The target is plasmid stabilization system protein ParE from unclassified Bosea, possibly a single domain of it.

Target sequence: MKVHWSSRALAEIDTIFAFVAAADRALAERLTFEIEARAAKMAEYPEMGRPGRVDGTREFVVTGTPYIIPYRVRDGRVEILAALHASREWPDHL

Starting nanobody (VHH), numbered sequentially along the chain: QVQLVESGGGLVQTGGSLRLSCAASGRTSSIFAMGWFRQAPGKEREFVSSIGRLLGNTFYANSVKGRFTISRDNAKNTVYLQMNSLKAEDTAVYYCAAAEPGSSDPYSPSAYDYWGQGTQVTVSS

Computed backbone of the complex, before any changes:
Amino acid sequence: MKVHWSSRALAEIDTIFAFVAAADRALAERLTFEIEARAAKMAEYPEMGRPGRVDGTREFVVTGTPYIIPYRVRDGRVEILAALHASREWPDHL
Amino acid sequence: QVQLVESGGGLVQTGGSLRLSCAASGRTSSIFAMGWFRQAPGKEREFVSSIGRLLGNTFYANSVKGRFTISRDNAKNTVYLQMNSLKAEDTAVYYCAAAEPGSSDPYSPSAYDYWGQGTQVTVSS
Repeated sequence: MKVHWSSRALAEIDTIFAFVAAADRALAERLTFEIEARAAKMAEYPEMGRPGRVDGTREFVVTGTPYIIPYRVRDGRVEILAALHASREWPDHL
Repeated sequence: QVQLVESGGGLVQTGGSLRLSCAASGRTSSIFAMGWFRQAPGKEREFVSSIGRLLGNTFYANSVKGRFTISRDNAKNTVYLQMNSLKAEDTAVYYCAAAEPGSSDPYSPSAYDYWGQGTQVTVSS
């Protein structure tokens, strides 16, 4: 199954990278590598993520970080919807 | 399950350029990253560069930043390493590597599950 990255998700990943890299560039690099690896895993096993906070979504936690990646399976693809901090207010819809 | 075939190595003078290619075949749908390591005689294999298949994030060893550029053609399951401003210390066998989802340090050889046979790059003065 293929992965589709929403424009929101890409912008949010860039923002997370910039924020983390200001303090620790190596950590920011490992974080984005991990996000990519987990998205690839969701494309193979789309039911591995937990039911999402936003109705109609699933999500996975980026291990060892407060970041969560909501996704859904639609049109035979895994759609990566956002990259959000667990403690922040989330949008009502994705 | 995945086969990697490097090409583009050769002999070049200091300050010259080479472009390496690595084509993946087999079960390539499971690969999320491809990259390059190199090994000079008597040294350990060292990271050069890698690129993510999905996001296109790039990673470079400090010794090659600004001189080497990694790129990809996902339709051909191929990655390229453009090597400019070559130095004698770049002389090595260059190995293509590919990663399945798993442990997640792009700089570590242990992150990469598949390896090519290598292509020799020799930089002479």

All structures and binding effects described here are computed, and none has been measured.

The first candidate, Arg53Tyr, probably leaves the binder holding the target less tightly than the starting design does. In the binder's CDR2, Arg53 hydrogen bonds to target Glu36 through its backbone, and with tyrosine there the complex cannot be modelled reliably. Tyrosine has the same backbone atoms to offer, so the difficulty may lie in accommodating its rigid ring. The starting design remains the incumbent.

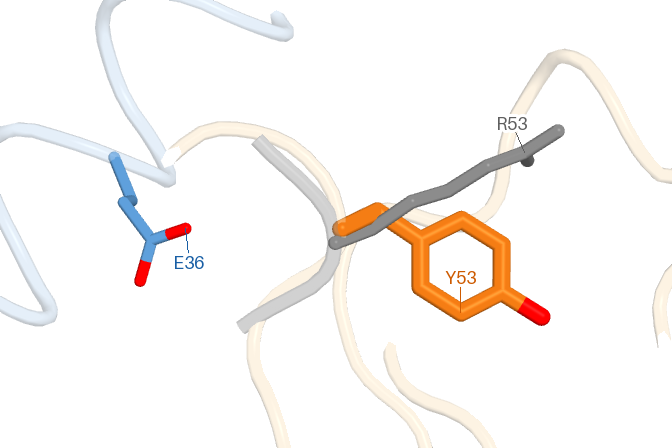
Arg53Tyr beside target Glu36, with the old side chain in gray, the new one in orange and the target's residues in blue. Only one of the repeated predictions is pictured each time, with dashes for its possible hydrogen bonds; the text follows the consensus of the predictions, so the two can differ.

For the Gly52Leu variant, binding to the target probably improves by a wide margin. Gly52, in CDR2, only grazes target Glu36, whereas leucine rests against Thr32, Phe33 and Glu36 along one face of a target helix. Binder Asn57 also comes to lie against target Thr32, while binder Leu54 loses touch with target Val3. The likely explanation is that leucine fills a space that glycine leaves empty, burying nonpolar surface next to an aromatic ring. Gly52Leu is carried forward in the new incumbent.

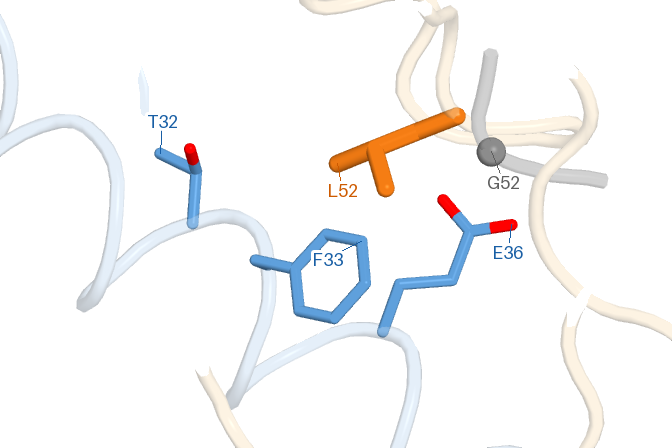
Gly52Leu with target Thr32, Phe33 and Glu36.

The affinity prediction for Tyr112Met is a steep decline from the incumbent. Tyr112, in the binder's CDR3, has only marginal contact with target Phe33, yet the methionine variant has no dependable placement on the target. So small a contact does not explain the loss, and the tyrosine may instead help hold the loop in shape.

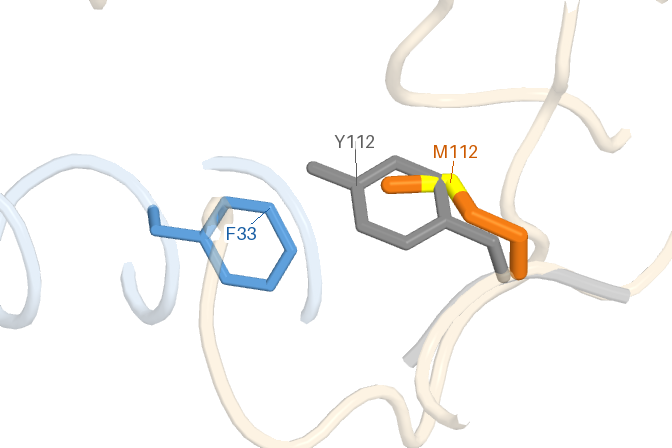
Tyr112Met near target Phe33.

Ser103Leu probably leaves the binder attached far less tightly. Ser103, also in CDR3, just brushes target Phe33, and with leucine the binding geometry becomes uncertain. A nearby aromatic residue is evidently no guarantee that a hydrophobic side chain will help. Leucine may simply be too large for this part of the loop.

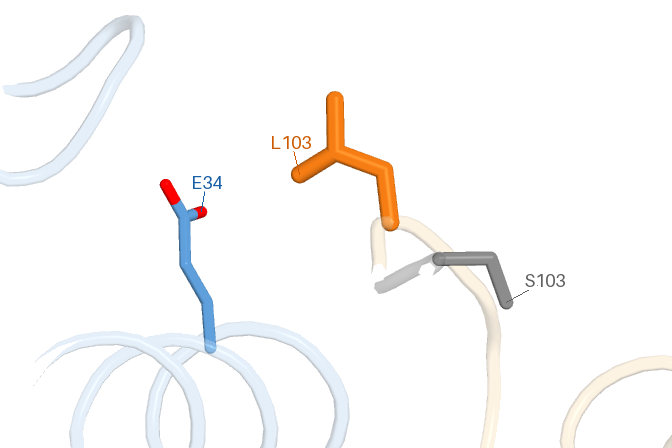
Ser103Leu next to target Glu34.

With Leu52Tyr, binding probably deteriorates sharply. The incumbent's Leu52 fits against target Thr32, Phe33 and Glu36, and the tyrosine variant yields no trustworthy complex. Set beside the result for glycine, this suggests a space of limited size, which leucine fills but a long, flat phenol side chain overruns.

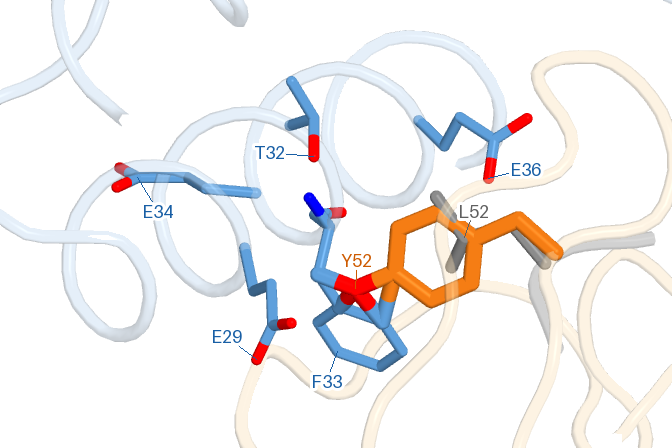
Leu52Tyr among target Glu29, Thr32, Phe33, Glu34 and Glu36.

For Tyr112Asn, the predicted affinity falls well below the incumbent's. Tyrosine's glancing contact with target Phe33 again gives way to a complex that cannot be placed with confidence. Neither a flexible nonpolar side chain nor a small polar one stands in for binder Tyr112, which is consistent with a structural role for its ring.

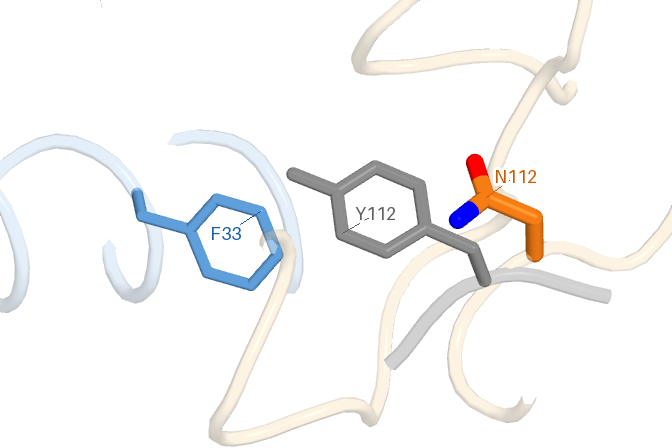
Tyr112Asn near target Phe33.

Phe32Gly probably loosens the binder's grip a great deal. In CDR1, binder Phe32 lies across target Phe33, Glu36 and Ala37, while glycine keeps only a faint contact with Glu36. Removing the ring presumably uncovers the nonpolar patch formed by target Phe33 and Ala37, and glycine may also make the loop more mobile.

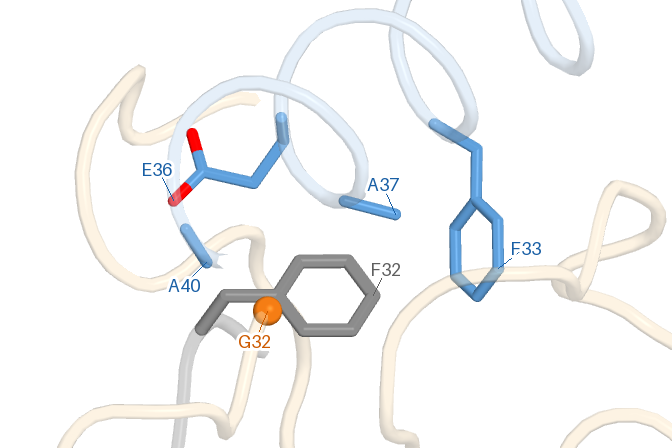
Phe32Gly with target Phe33, Glu36, Ala37 and Ala40.

For the Ser103Thr variant, binding probably persists about unchanged. Threonine, like the serine it replaces, only skims target Phe33. It keeps the hydroxyl and adds a methyl group that finds no new partner. Given the leucine result, binder position 103 seems to accept small polar side chains. The incumbent keeps its serine.

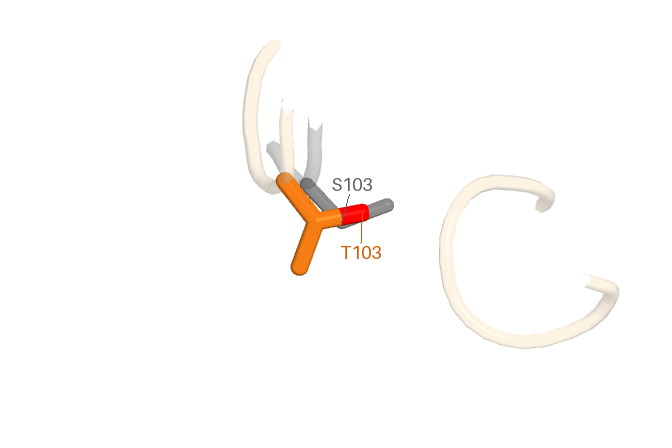
Ser103Thr, with no target residue close enough to be drawn.

The prediction for Phe32Asn is a large drop in affinity from the incumbent. Asparagine still leans on target Glu36 but gives up phenylalanine's contacts with target Phe33 and Ala37. Elsewhere, binder Asp105 moves against target Arg30 and forms a salt bridge, which is not enough to compensate. A short polar amide appears to be a poor cover for the patch under binder position 32.

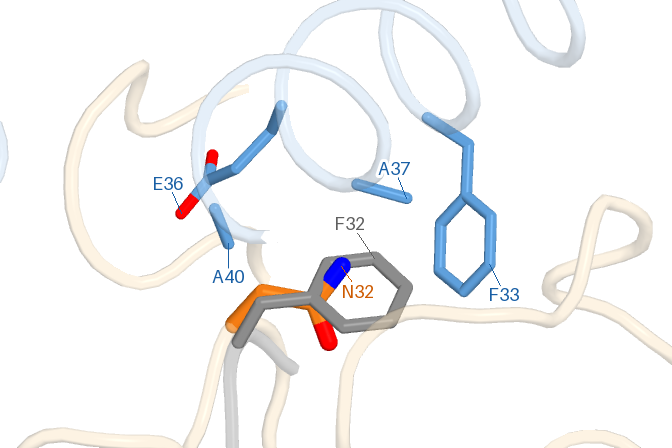
Phe32Asn with target Phe33, Glu36, Ala37 and Ala40.

Leu52Arg probably leaves the binder much more weakly bound. Leucine's contacts with target Thr32, Phe33 and Glu36 are replaced by no credible arrangement of the two proteins. Although the target has glutamates nearby, arginine is probably too long for this space, and its charge would be costly to bury against Phe33.

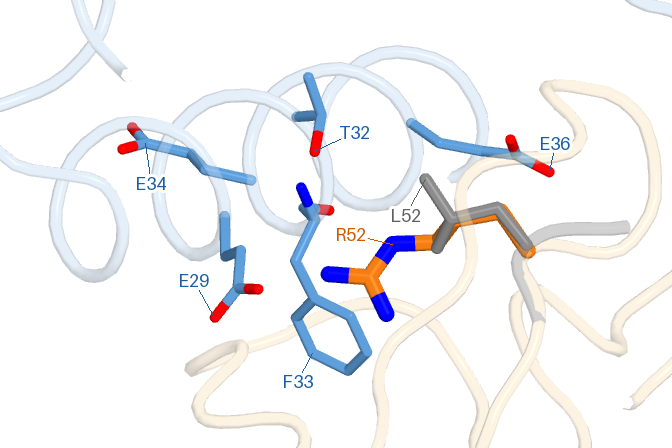
Leu52Arg, laid onto the earlier design's pose, among target Glu29, Thr32, Phe33, Glu34 and Glu36.

With Asp105Leu, binding probably deteriorates severely. In this incumbent, Asp105 of CDR3 makes only slight contact with target Phe33, and the leucine variant cannot be positioned reliably. The contacts do not account for so large an effect. One possibility is that leucine disturbs the local shape of the loop.

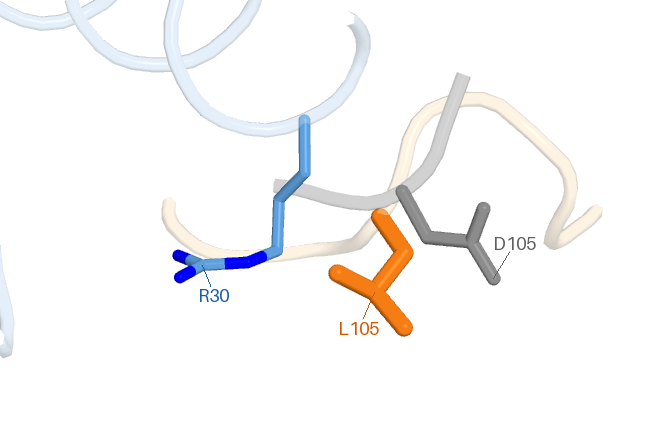
Asp105Leu near target Arg30.

Predicted affinity for Ala33Leu is far below that of the incumbent. Binder Ala33, in CDR1, sits at the edge of contact with target Phe33, and leucine leaves the complex without a well-defined geometry. Binder Phe32 and Leu52 already lie against that target ring, so there may be little room for more than a methyl group.

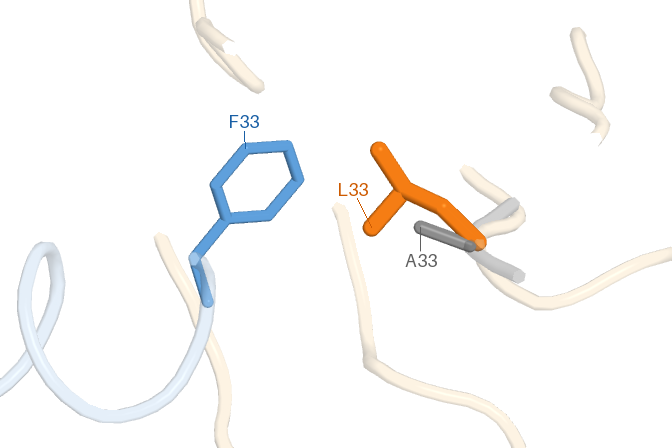
Ala33Leu beside target Phe33.

Phe32Val probably leaves the binder holding on less tightly. Valine keeps the contacts with target Glu36 and Ala37 but does not reach target Phe33. The loss is milder than with glycine or asparagine, both of which also let go of Ala37. Together these variants suggest that nonpolar bulk at binder position 32 does part of the job, and that reaching the target's aromatic ring does the rest.

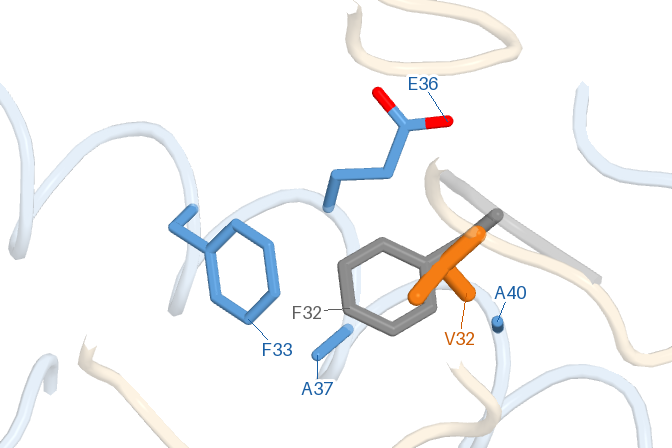
Phe32Val with target Phe33, Glu36, Ala37 and Ala40.

For the Asn57Tyr variant, binding probably improves. Asn57, in CDR2, rests only on target Thr32. Tyrosine keeps that contact, extends to target Ile13 and Phe17, and hydrogen bonds to target Asp14, bringing another helical stretch into the interface. Its chemistry seems well matched to this mixed surface, with a ring for the hydrophobic side chains and a hydroxyl for the acidic one. The incumbent now carries Gly52Leu/Asn57Tyr.

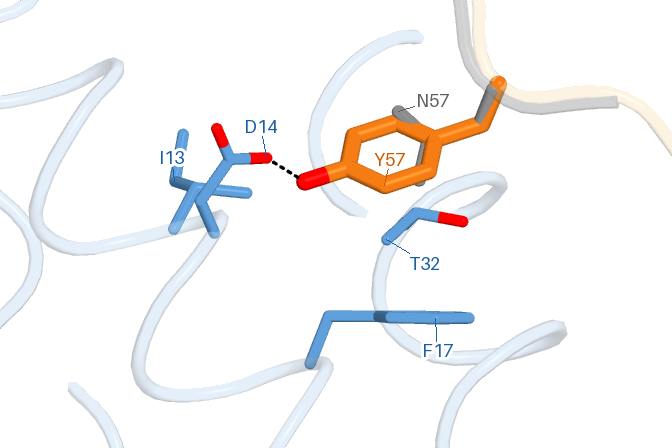
Asn57Tyr with target Ile13, Asp14, Phe17 and Thr32.

For Arg53Leu, predicted affinity shows no real departure from the incumbent. Leucine makes the same backbone hydrogen bond to target Glu36 as arginine does, so the positive charge at binder position 53 appears dispensable. The position is not indifferent to every side chain, since tyrosine fared worse in the starting design. Arg53 stays.

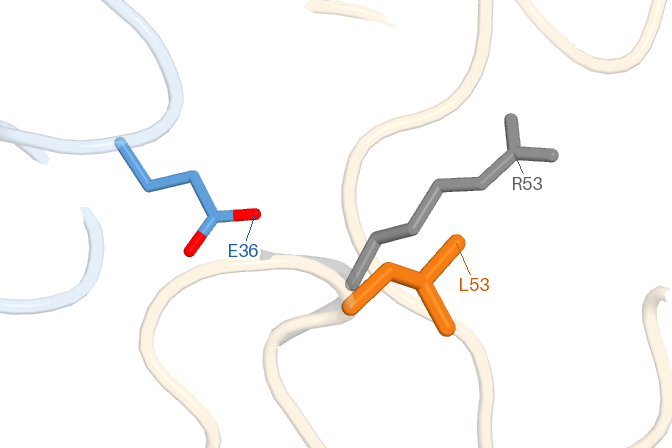
Arg53Leu beside target Glu36.

Asp105Ile probably leaves the binder bound about as tightly as before. In the current incumbent, Asp105 forms a salt bridge with target Arg30. Isoleucine gives this up and merely grazes target Phe33, and binder Pro106 also loses its contact with Arg30. The salt bridge therefore seems to add little, perhaps because water competes for both charges. The contacts do not show why isoleucine is tolerated where leucine was not, and the two differ in both branching and the design they were tried in. Asp105 is retained.

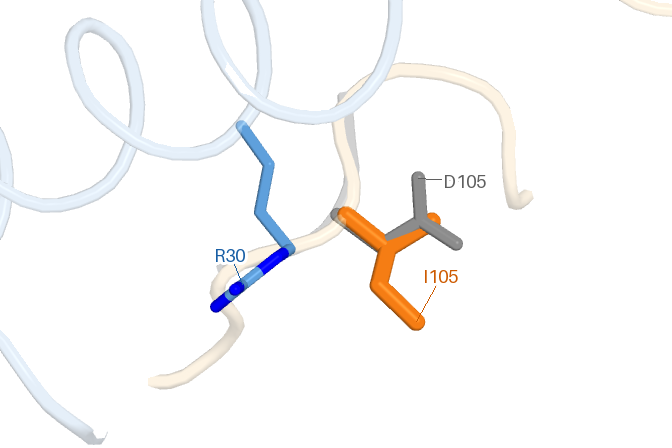
Asp105Ile near target Arg30.

With Ala111Val, binding probably deteriorates substantially. At this CDR3 position, alanine and valine both sit against target Phe33, but with valine, binder Pro106 no longer touches target Arg30. Asp105Ile lost that same contact at no apparent cost, so it is unlikely to be the whole explanation. Valine's extra bulk may crowd an already close fit around the target's ring.

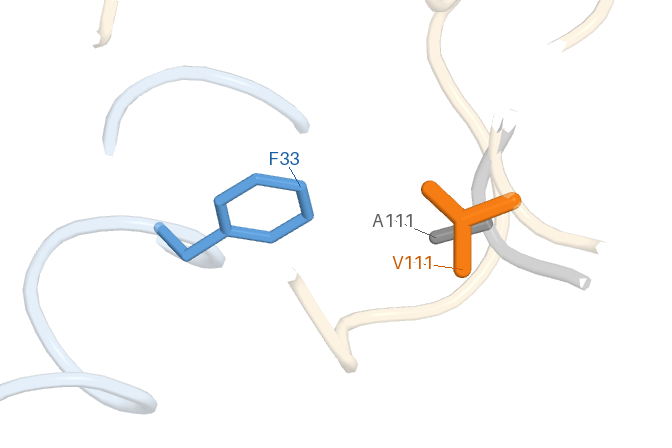
Ala111Val against target Phe33.

The affinity prediction for Phe59Gly is an improvement over the incumbent. Binder Phe59, in CDR2, lies against target Glu29 and Phe33, whereas glycine hardly reaches Glu29. With the ring gone, binder Tyr107 settles against target Ala26 and Arg30 and hydrogen bonds to the backbone of Ala26. Binder Lys65 also ceases to sit close to the like-charged target Arg25. In exchange, target Glu36 loses its backbone hydrogen bond from binder Arg53 and its side-chain contact with binder Leu54. Removing the bulky ring apparently lets the binder shift into a better overall fit, and the edit is kept.

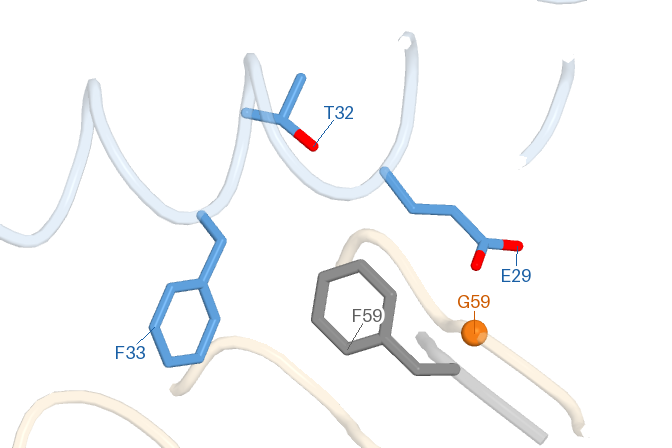
Phe59Gly with target Glu29, Thr32 and Phe33.

The best design overall is Gly52Leu/Asn57Tyr/Phe59Gly. It is predicted to bind far better than the starting nanobody, and its interface is modelled with confidence.

Final sequence: QVQLVESGGGLVQTGGSLRLSCAASGRTSSIFAMGWFRQAPGKEREFVSSILRLLGYTGYANSVKGRFTISRDNAKNTVYLQMNSLKAEDTAVYYCAAAEPGSSDPYSPSAYDYWGQGTQVTVSS

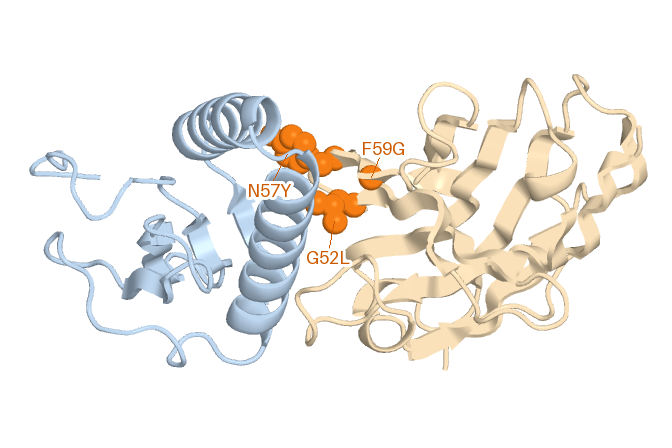
The whole final complex, with the target in pale blue, the binder in pale orange and the side chains that differ from the start as orange spheres.

The predictions favor a binder that surrounds target Phe33 with closely fitted nonpolar side chains. At binder position 32 they favor phenylalanine, which spans target Phe33, Glu36 and Ala37. At position 52 they favor a medium aliphatic side chain, leucine, against target Thr32, Phe33 and Glu36. Binder Ala33 and Ala111 do best left small. At position 57, tyrosine supplies both a ring for target Ile13 and Phe17 and hydrogen bonding to Asp14. At position 59, glycine is preferred to phenylalanine, apparently letting binder Tyr107 engage target Ala26 and Arg30 alongside its hydrogen bond to Glu29.

Several unedited binder residues complete the modelled interface, though their individual worth is untested. Leu54 and Leu55 cover target Trp5 and hydrogen bond to Glu36 through their backbones, and the backbone of Thr58 bonds to target Arg25. In CDR3, Pro101 meets target Ala37, Ala40 and Lys41, Ser104 meets Glu34, and Pro106 meets Arg30 and Phe33.

The predictions count against shrinking binder Phe32, placing tyrosine or arginine at 52, enlarging Ala33 or Ala111, and replacing Tyr112 despite its minimal contact. They also disfavor tyrosine at 53 and leucine at 103 or 105. The charges on binder Arg53 and Asp105 each appear optional, so on this target the computed results reward a good fit of shape more than charge pairing.